# Shaping an antibody interface on bacterial dihydrofolate reductase

The antibody Fv studied here covers a varied surface of bacterial dihydrofolate reductase: a helix bearing hydrophobic and basic side chains, a second short helix, and neighbouring loops rich in arginine. The structures and outcomes that follow are all computed, with no affinity measurements behind them.

Target: MKISLVVAMADNRVIGKDNKMPWHLPDELQYFKKITLGKPIVMGRRTFESIGRPLPGRKNIVLSRRTDRSENQDSQVVWVSGVQQAIAAAGPVEELMIIGGGKIYEKFLPLADRLYVTKIELNVEGDTYFPDYHQVADWQEIERQNFAADERNSHNFSTLIFDRVS

Starting antibody: VH: QVQLQQSGDDLVKPGASVKLSCKASGYTFTDSWMDWIKQRPGQGLEWIGRIVSYDRDTYYNEIFKGKATLTVDISSSTAYIQLSSLSSEDSAVYFCARYNVESLNDVYWGQGTSVTVSS VL: DIQMTQSPASLSASVGETVTITCRTSGDVLEVLAWYQQKQGKSPQLLVYNADNLADGVPSRFSGSGSVTQYTLKISSLQPEDFGNYYCQHLLGSPFTFGGGTKVEIK

Structure prediction before any mutation:
């Protein structure tokens, strides 16, 4: 099973401020859907609250320390308390997609085989950052696509895929 | 059987504050989120905000920041909205709505509370 | 913030007709979109969730469709109890905005 992180970040690795992304990029959201659809996704509790509902067409796995949640057999969400439980909840799949936030990225980055990185041409203040992934492992860029700002996308951005080499 | 019982209608003066309640039953209050929605007479629905009952995290529509404050009392399974500095634009029906965080087909609405701001 | 443009604002139709209501979003909402019916003086009622799933107890003459930025609610063989107001709402990321509404009136 491949463990992959999916992140959109500014030049200074900012991924959020006050539970919001400081940019509006509809084409990046289409890319996110393309790479995650049909795959299990893992997120932290605050990221799930920010999204507001389980994402359709994907197995939603949410990390939370809470232990007193009632069982619900009709649940669209698998609640887990740790990294190993999240991996087990994914089941027999080829790829597990880690979608954030910052603390969840920190927990999974040491185990990651692939990074799906969107880099946005913006230097902005934030309170949530993606880890310095170059300090954790060696990464090889295997794909890049560039997008220019337009009426619907507020900034230039690039989508990159990195594979772990060590 | 999920039920959301909202507080009675209110007539208030401009500049005052009002606190509306939404008492929940028929589900585990801390397993869900509560939304508040405004509807002015003859107008559409306007999302105000959401409170997560367990941890009390709040999410607001920007236009209601400073106007609305969402709280909960877990021991009584009751959600509240406080509206401050009332003006005629705040005259509306206010709904609470419970969204099941784990089921996509499960949303329940309270009966609504009418707030009238009179000059 | 995602803007929701609902059309038409109103329509008149006879019982037995098929009507279509559309909701355009200013950005992709990943099919996380709901449709509601609201009768005069009543609370909204869920009709469709995730764009094309019918809520429990909703008659099969209602159907939803769409993807990305364009979504449709279809009412086949309109019945007297279907007259009222209809709203779309996206549920992907705060704020969870509603469309402006569509009033369906009897001709």
């Amino acid at each position: 099973m491949k463990i992959s992180l999916v992140v959109a970040m500014a030049d200074n690795r900012v991924i959020g401020k006050d539970n919001k992304m400081p940019w509006h990029l509809p084409d990046e959201l289409q890319y996110f859907k393309k790479i995650t659809l049909g795959k299990p996704i893992v997120m932290g509790r605050r990221t799930f609250e920010s999204i507001g509902r389980p994402l359709p067409g994907r197995k939603n796995i949410v990390l939370s320390r809470r232990t007193d949640r009632s069982e619900n057999q009709d649940s669209q969400v698998v609640w887990v308390s740790g990294v190993q439980q999240a991996i087990a909840a994914a089941g027999p799949v080829e790829e597990l997609m880690i979608i954030g936030g910052g603390k969840i990225y920190e927990k999974f980055l040491p185990l990651a085989d692939r990074l799906y990185v969107t880099k946005i041409e913006l230097n902005v203040e934030g309170d949530t950052y993606f880890p310095d992934y170059h300090q954790v492992a060696d990464w090889q860029e295997i794909e890049r696509q560039n997008f220019a700002a337009d009426e619907r996308n507020s900034h230039n951005f690039s989508t990159l895929i990195f594979d772990r080499v060590s | 059987q999920v039920q959301l019982q909202q507080s009675g209608d209110d007539l208030v003066k401009p500049g005052a504050s009002v606190k509306l309640s939404c008492k929940a039953s028929g589900y585990t209050f801390t397993d869900s989120w509560m939304d508040w929605i405004k509807q002015r007479p003859g107008q559409g629905l306007e999302w105000i905000g959401r409170i997560v009952s367990y941890d009390r995290d709040t999410y607001y529509n920007e236009i209601f920041k400073g106007k609305a404050t969402l709280t909960v009392d877990i021991s009584s399974s009751t959600a509240y909205i406080q509206l401050s500095s009332l003006s005629s634009e705040d005259s509306a029906v206010y709904f609470c709505a419970r969204y099941n965080v784990e089921s996509l087909n499960d949303v329940y609405w309270g009966q609504g509370t009418s707030v009238t701001v009179s000059s | 913030d995602i803007q929701m443009t609902q059309s038409p604002a109103s329509l008149s139709a006879s019982v037995g007709e098929t009507v279509t209501i559309t909701c355009r979003t200013s950005g992709d909402v990943l099919e996380v979109l709901a449709w509601y019916q609201q009768k005069q003086g009543k609370s909204p009622q869920l009709l469709v969730y995730n764009a094309d799933n019918l809520a429990d107890g909703v008659p099969s003459r209602f159907s939803g469709s769409g993807s990305v930025t364009q979504y449709t609610l279809k009412i086949s063989s309109l019945q007297p109890e279907d007259f009222g107001n209809y709203y779309c709402q996206h549920l992907l990321g705060s704020p969870f905005t509603f469309g402006g509404g569509t009033k369906v009136e009897i001709k």

Numbering is sequential along each chain. Antibody residues carry a VH or VL prefix, and unprefixed residues belong to the target.

At the start, VL CDR-L1 lies against the helix bearing L29, F32 and K33. VH CDR-H1 and CDR-H2 meet R45, R46, E49, R66 and S70. The two CDR3 loops converge near G52 and R53, with CDR-H3 extending to S75 and W79. Each round makes substitutions in the running best, initially this design.

## Round 1: VL L91W and G93L

Under VL L91W and G93L, predicted affinity goes down. The tryptophan keeps the packing on R53 and adds contact with G52, but VH W33 and VH R50 lose their hold on G52. Leucine at VL 93 gives up glycine's backbone hydrogen bond to I51 and only grazes M21 and S50. The added bulk may crowd this region, though neither substitution can be blamed individually.

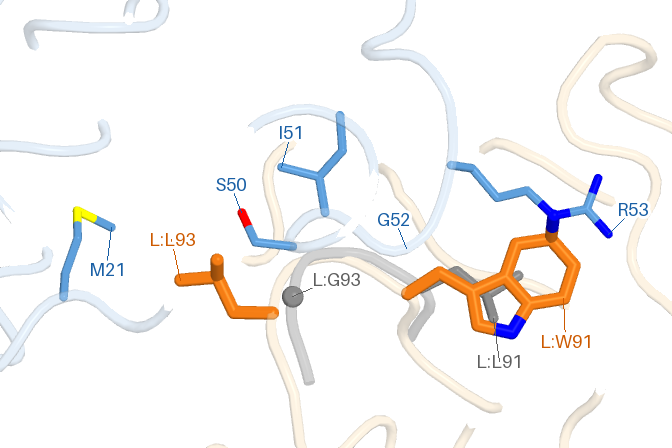
VL L91W and G93L near target I51, G52 and R53, with old side chains gray, new ones orange and target residues blue. These views use one predicted model apiece and draw its polar contacts as dashes; the description keeps to bonds found in a majority of the models.

## Round 2: VL G27Y and D28R

Should the binder carry VL G27Y and D28R, its affinity is predicted to fall sharply. Originally, VL G27 brushes P26 and VL D28 rests on L29. The variant has no reliable modelled placement, so any explanation is tentative: tyrosine may strain the loop, or arginine may be unwelcome near K33.

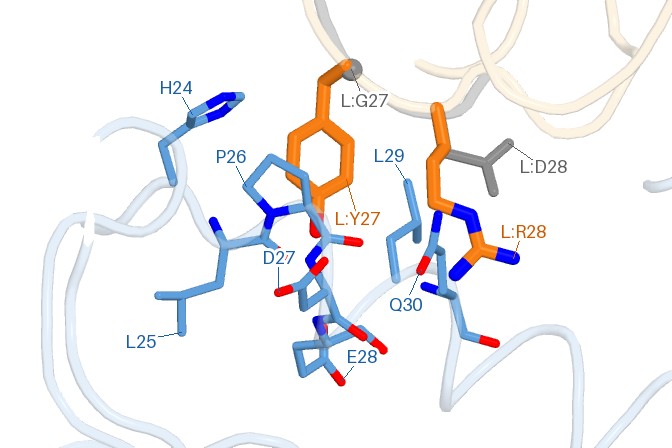
VL G27Y and D28R, overlaid on the earlier design's pose, near target P26 and L29.

## Round 3: VH S103L

Here's what VH S103L does to this binder: it greatly lowers predicted affinity. This CDR-H3 serine hydrogen-bonds to R53 through its backbone, and with leucine the complex cannot be modelled with confidence. Leucine has the same backbone groups, so the contacts do not explain the loss.

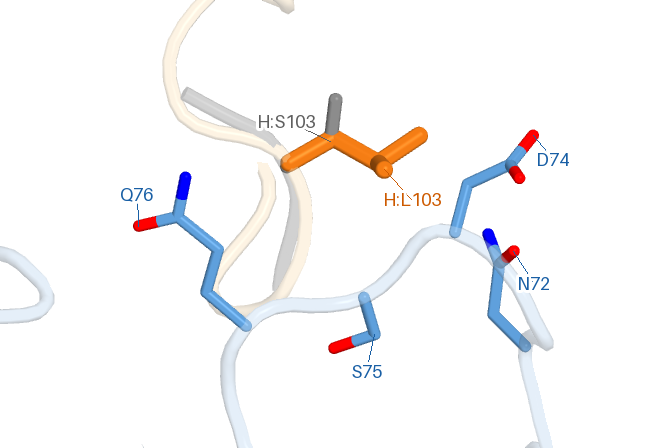
VH S103L beside target N72, D74, S75 and Q76.

## Round 4: VH Y59F

The VH Y59F variant is predicted to engage the target about as strongly as the running best. Removing the hydroxyl from this CDR-H2 residue costs a hydrogen bond to E49, but the ring still lies on E49 and now touches S50. The hydroxyl appears dispensable. With no gain, tyrosine stays.

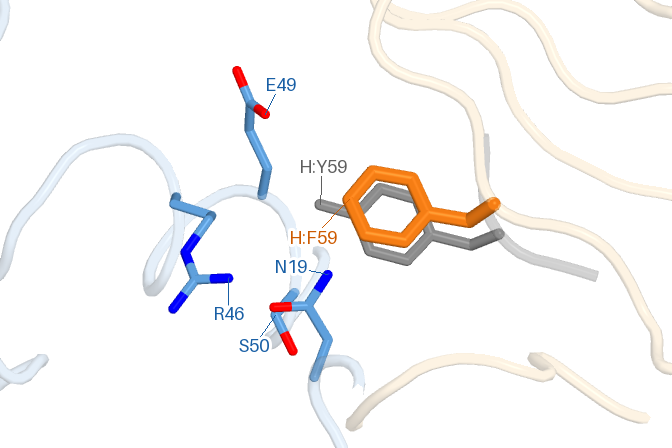
VH Y59F beside target E49 and S50.

## Round 5: VH Y54L and E102D

Under VH Y54L and E102D, computed affinity drops. Leucine preserves tyrosine's packing on R66. In CDR-H3, the shorter aspartate keeps the hydrogen bond to W79 but loses glutamate's salt bridge with R69 and its contacts with S75 and Q76. Some polar contacts in the other VH loops also vanish. Lost reach at VH 102 is a plausible cause, but it is not tested alone.

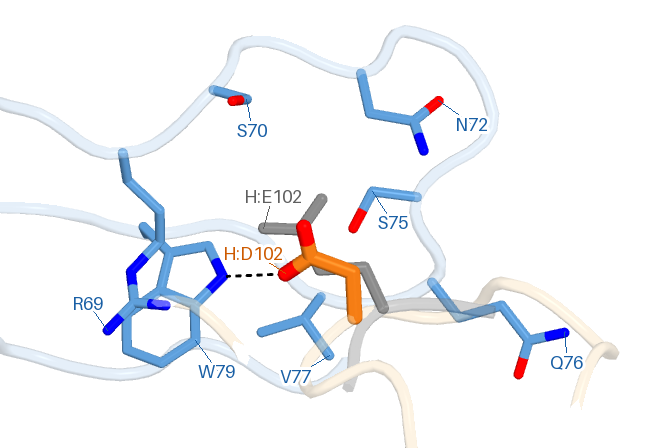
VH E102D among target R69, S75, Q76 and W79.

## Round 6: VL L30N

Should the binder carry VL L30N, its affinity is expected to fall steeply. The leucine sits against L29, F32 and K33, and the asparagine variant yields no dependable pose. A polar amide is probably a poor match for this largely hydrophobic patch.

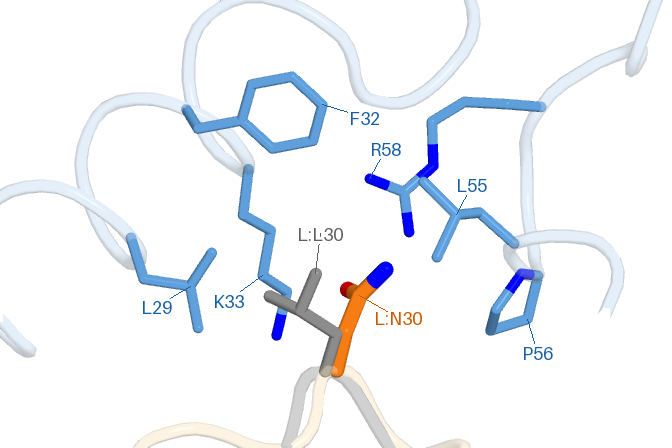
VL L30N, overlaid on the earlier design's pose, near target L29, F32 and K33.

## Round 7: VL D28E

Here's what VL D28E does: it raises predicted affinity. Aspartate packs only on L29, whereas glutamate also reaches P26 and hydrogen-bonds to Q30. The charge is unchanged, so the extra methylene probably helps by covering more of the helix. Elsewhere, VH E102 gains packing on W79 and VH S103 loses its bond to R53. The substitution is carried forward.

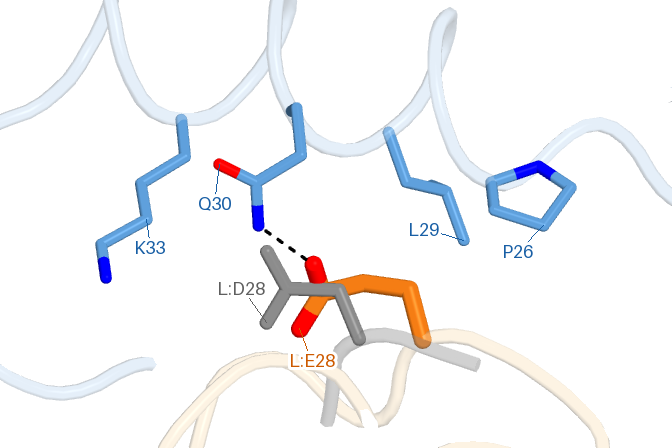
VL D28E beside target P26, L29, Q30 and K33.

## Round 8: VH L104N

The VH L104N variant engages the target more strongly than the running best in the prediction. Leucine packs on P54 and Q76 and bonds to R53 only through its backbone. Asparagine packs on R53 and hydrogen-bonds to it with its side chain, and an amide oxygen is a natural partner for arginine.

VH Y99 and VH N100 also pick up R53, suggesting that CDR-H3 settles around it. Meanwhile, VL L30 shifts from L29 to L55, VL E28 loses its bond to Q30, and VH V101 leaves F48. This variant becomes the running best.

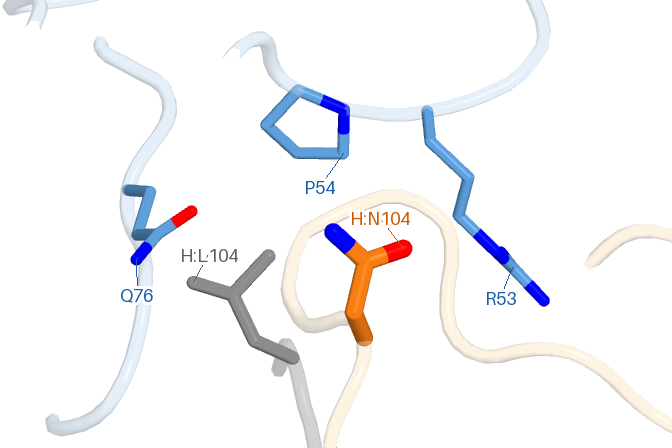
VH L104N beside target R53, P54 and Q76.

## Round 9: VL L30I

Under VL L30I, modelled affinity goes down. Leucine now contacts F32, K33 and L55. Isoleucine keeps K33 and touches L29 but misses F32 and L55. The two are equally large and similarly hydrophobic, so shape seems to matter: branching next to the backbone may keep isoleucine from filling the patch.

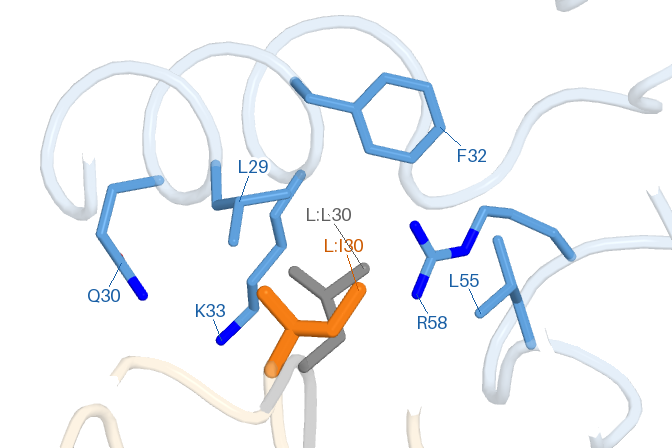
VL L30I near target L29, F32, K33 and L55.

## Round 10: VL L92F and P95G

Should the binder carry VL L92F and P95G, its predicted affinity will hold roughly steady. In CDR-L3, phenylalanine packs on L29, I51 and L55, where leucine only skims the last two. Neither residue at VL 95 makes lasting target contact. The new packing may be offset by a more flexible loop or by VH Y99 leaving R53. The pair is not kept.

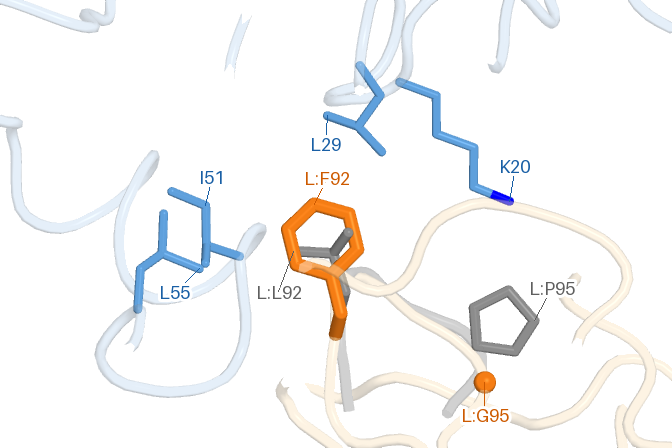
VL L92F and P95G with target L29, I51 and L55.

## Round 11: VL E28V

Here's what VL E28V does: it leaves computed affinity about unchanged. In the running best, the glutamate packs on L29 and forms a salt bridge with K33. Valine trades that bridge for packing across P26, L29 and Q30. Negative charge therefore seems optional here if the side chain covers the helix well. Glutamate remains.

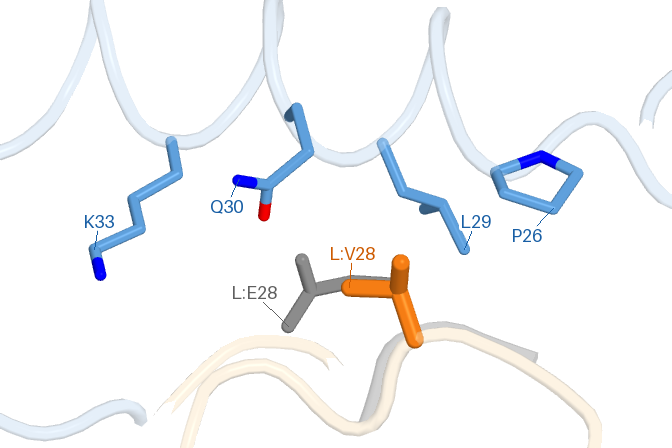
VL E28V beside target P26, L29, Q30 and K33.

## Round 12: VL L30D

The VL L30D variant is predicted to engage the target less strongly than the running best. Aspartate forms salt bridges with K33 and R58 but abandons F32 and L55, and VH Y99 loses R53. As with asparagine and isoleucine, the likely problem is the loss of leucine's hydrophobic fit, which charge pairing does not repay.

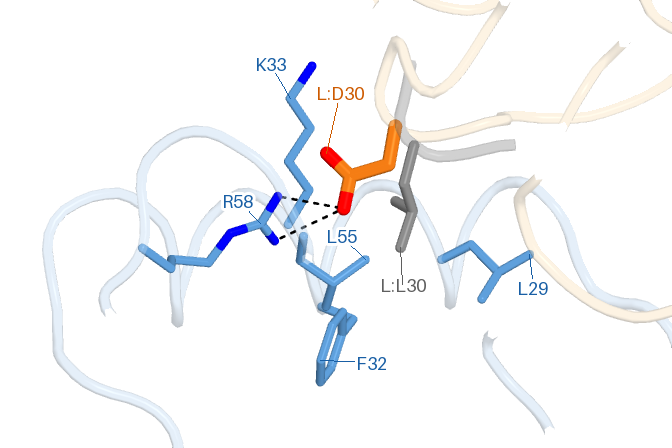
VL L30D among target F32, K33, L55 and R58.

## Round 13: VH N100S and E102N

Under VH N100S and E102N, predicted affinity goes up. Serine preserves the backbone bond from VH 100 to R53. At VH 102, glutamate is by now no longer paired with R69. Asparagine keeps its hydrogen bonds to S75, W79 and the Q76 backbone, while VH V101 takes over the packing on W79.

A neutral amide may keep this network at a lower cost in shed water than a carboxylate. It is as short as the aspartate of round 5, so length alone is unlikely to explain that result. Both substitutions are carried forward, and their contributions cannot be separated.

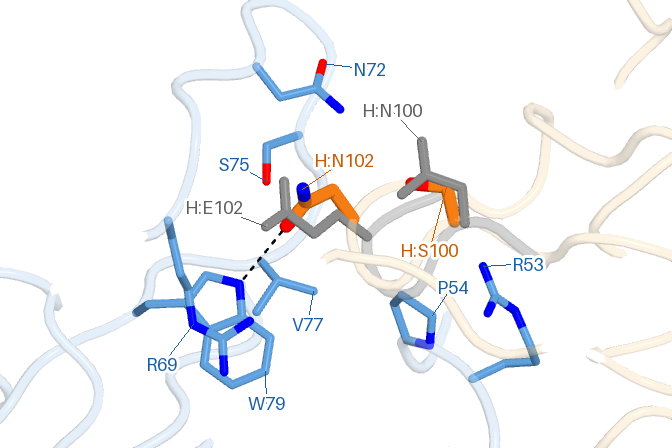
VH N100S and E102N with target R53, N72, S75 and W79.

## Round 14: VH S103F

Should the binder carry VH S103F, its affinity is expected to stay about level. The backbone bond to R53, present again in the running best, survives, and the ring adds packing on N72, D74 and S75 without net benefit. Bulk alone thus cannot explain round 3, although CDR-H3 has changed since then. Serine stays.

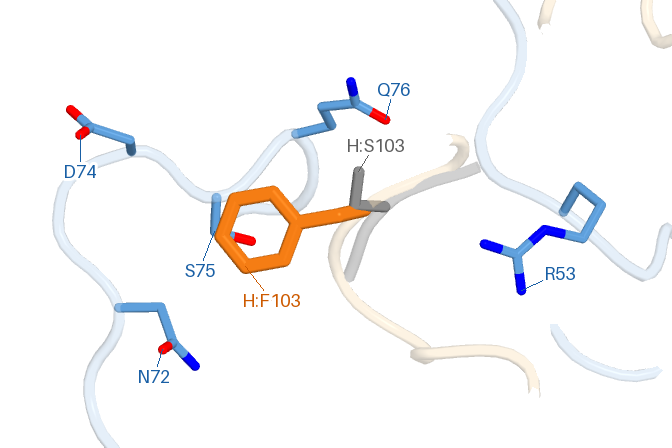
VH S103F near target R53, N72, D74 and S75.

## Round 15: VL G93D

Here's what VL G93D does: it lowers modelled affinity. Aspartate loses the backbone hydrogen bond to I51, as leucine did in round 1, and makes only glancing contact with S50. Glycine may permit a close approach or a backbone conformation that a side chain prevents.

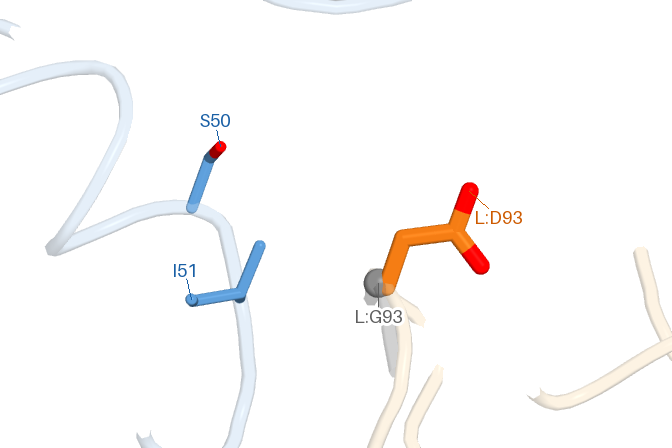
VL G93D beside target S50 and I51.

## Round 16: VH D57N

The VH D57N variant is predicted to engage the target much as the running best does. This CDR-H2 aspartate forms salt bridges with R45 and R46 but also sits near the like-charged E49. Asparagine removes both attraction and repulsion and scarcely contacts N19 and E49. The effects may cancel, and aspartate is retained.

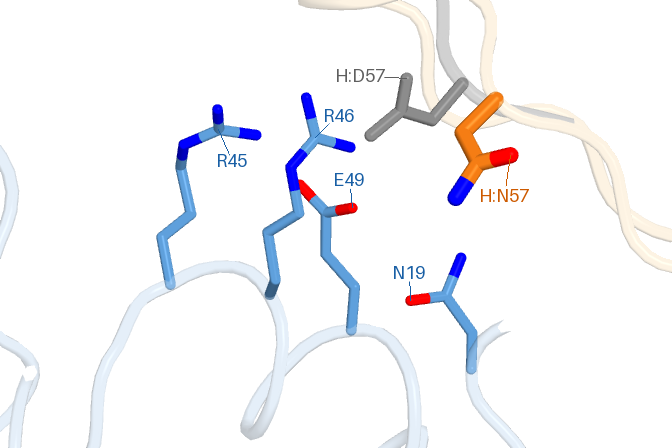
VH D57N near target R45, R46 and E49.

## Round 17: VL G93P

Under VL G93P, predicted affinity declines. Proline has no backbone NH and restricts the loop's conformation. The hydrogen bond to I51 disappears along with any stable contact from this position, and new packing of VL L92 on I51 evidently does not compensate.

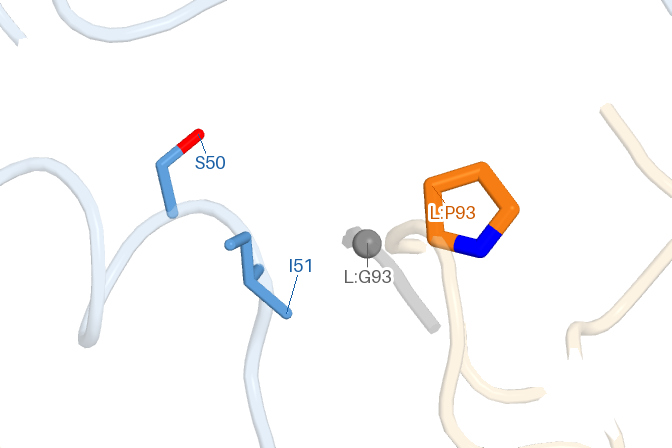
VL G93P beside target S50 and I51.

## The resulting design

The best design overall comes from round 13 and combines VL D28E with VH N100S, E102N and L104N. Its interface is modelled with confidence, and its predicted affinity is far above that of the starting antibody.

Final antibody: VH: QVQLQQSGDDLVKPGASVKLSCKASGYTFTDSWMDWIKQRPGQGLEWIGRIVSYDRDTYYNEIFKGKATLTVDISSSTAYIQLSSLSSEDSAVYFCARYSVNSNNDVYWGQGTSVTVSS VL: DIQMTQSPASLSASVGETVTITCRTSGEVLEVLAWYQQKQGKSPQLLVYNADNLADGVPSRFSGSGSVTQYTLKISSLQPEDFGNYYCQHLLGSPFTFGGGTKVEIK

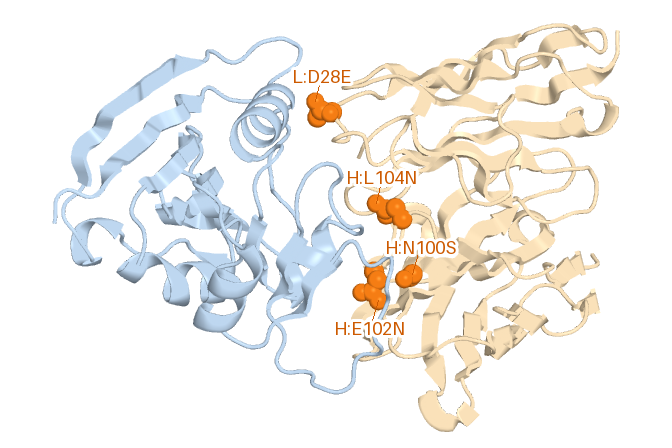
The final complex, with the target pale blue, the antibody pale orange and side chains that differ from the start as orange spheres.

## What this target wants

The predictions favor leucine at VL 30, fitted against F32, K33 and L55, and glycine at VL 93, whose backbone bonds to I51. Every replacement tried at these positions fares worse, including one that adds salt bridges. At VL 28, they favor covering the helix around L29, which glutamate and valine do about equally well.

In CDR-H3, they favor compact, neutral polar residues: asparagine at VH 104 for R53, and asparagine at VH 102 for S75, Q76 and W79, the latter tested together with serine at VH 100. VH 103 contributes a backbone bond to R53 and gains nothing from a larger side chain.

VH T28, T30 and D31 supply polar contacts to R66 and S70, and VH W33 packs on F48, E49 and G52, but these positions are untested. The hydroxyl of VH Y59 and the charge of VH D57 each appear optional.

The predictions argue against leucine at VH 103, at least in the original loop, and against the pairs VL G27Y with D28R, VL L91W with G93L, and VH Y54L with E102D. Across this surface, they favor close fit and preserved backbone hydrogen bonds over added bulk or charge.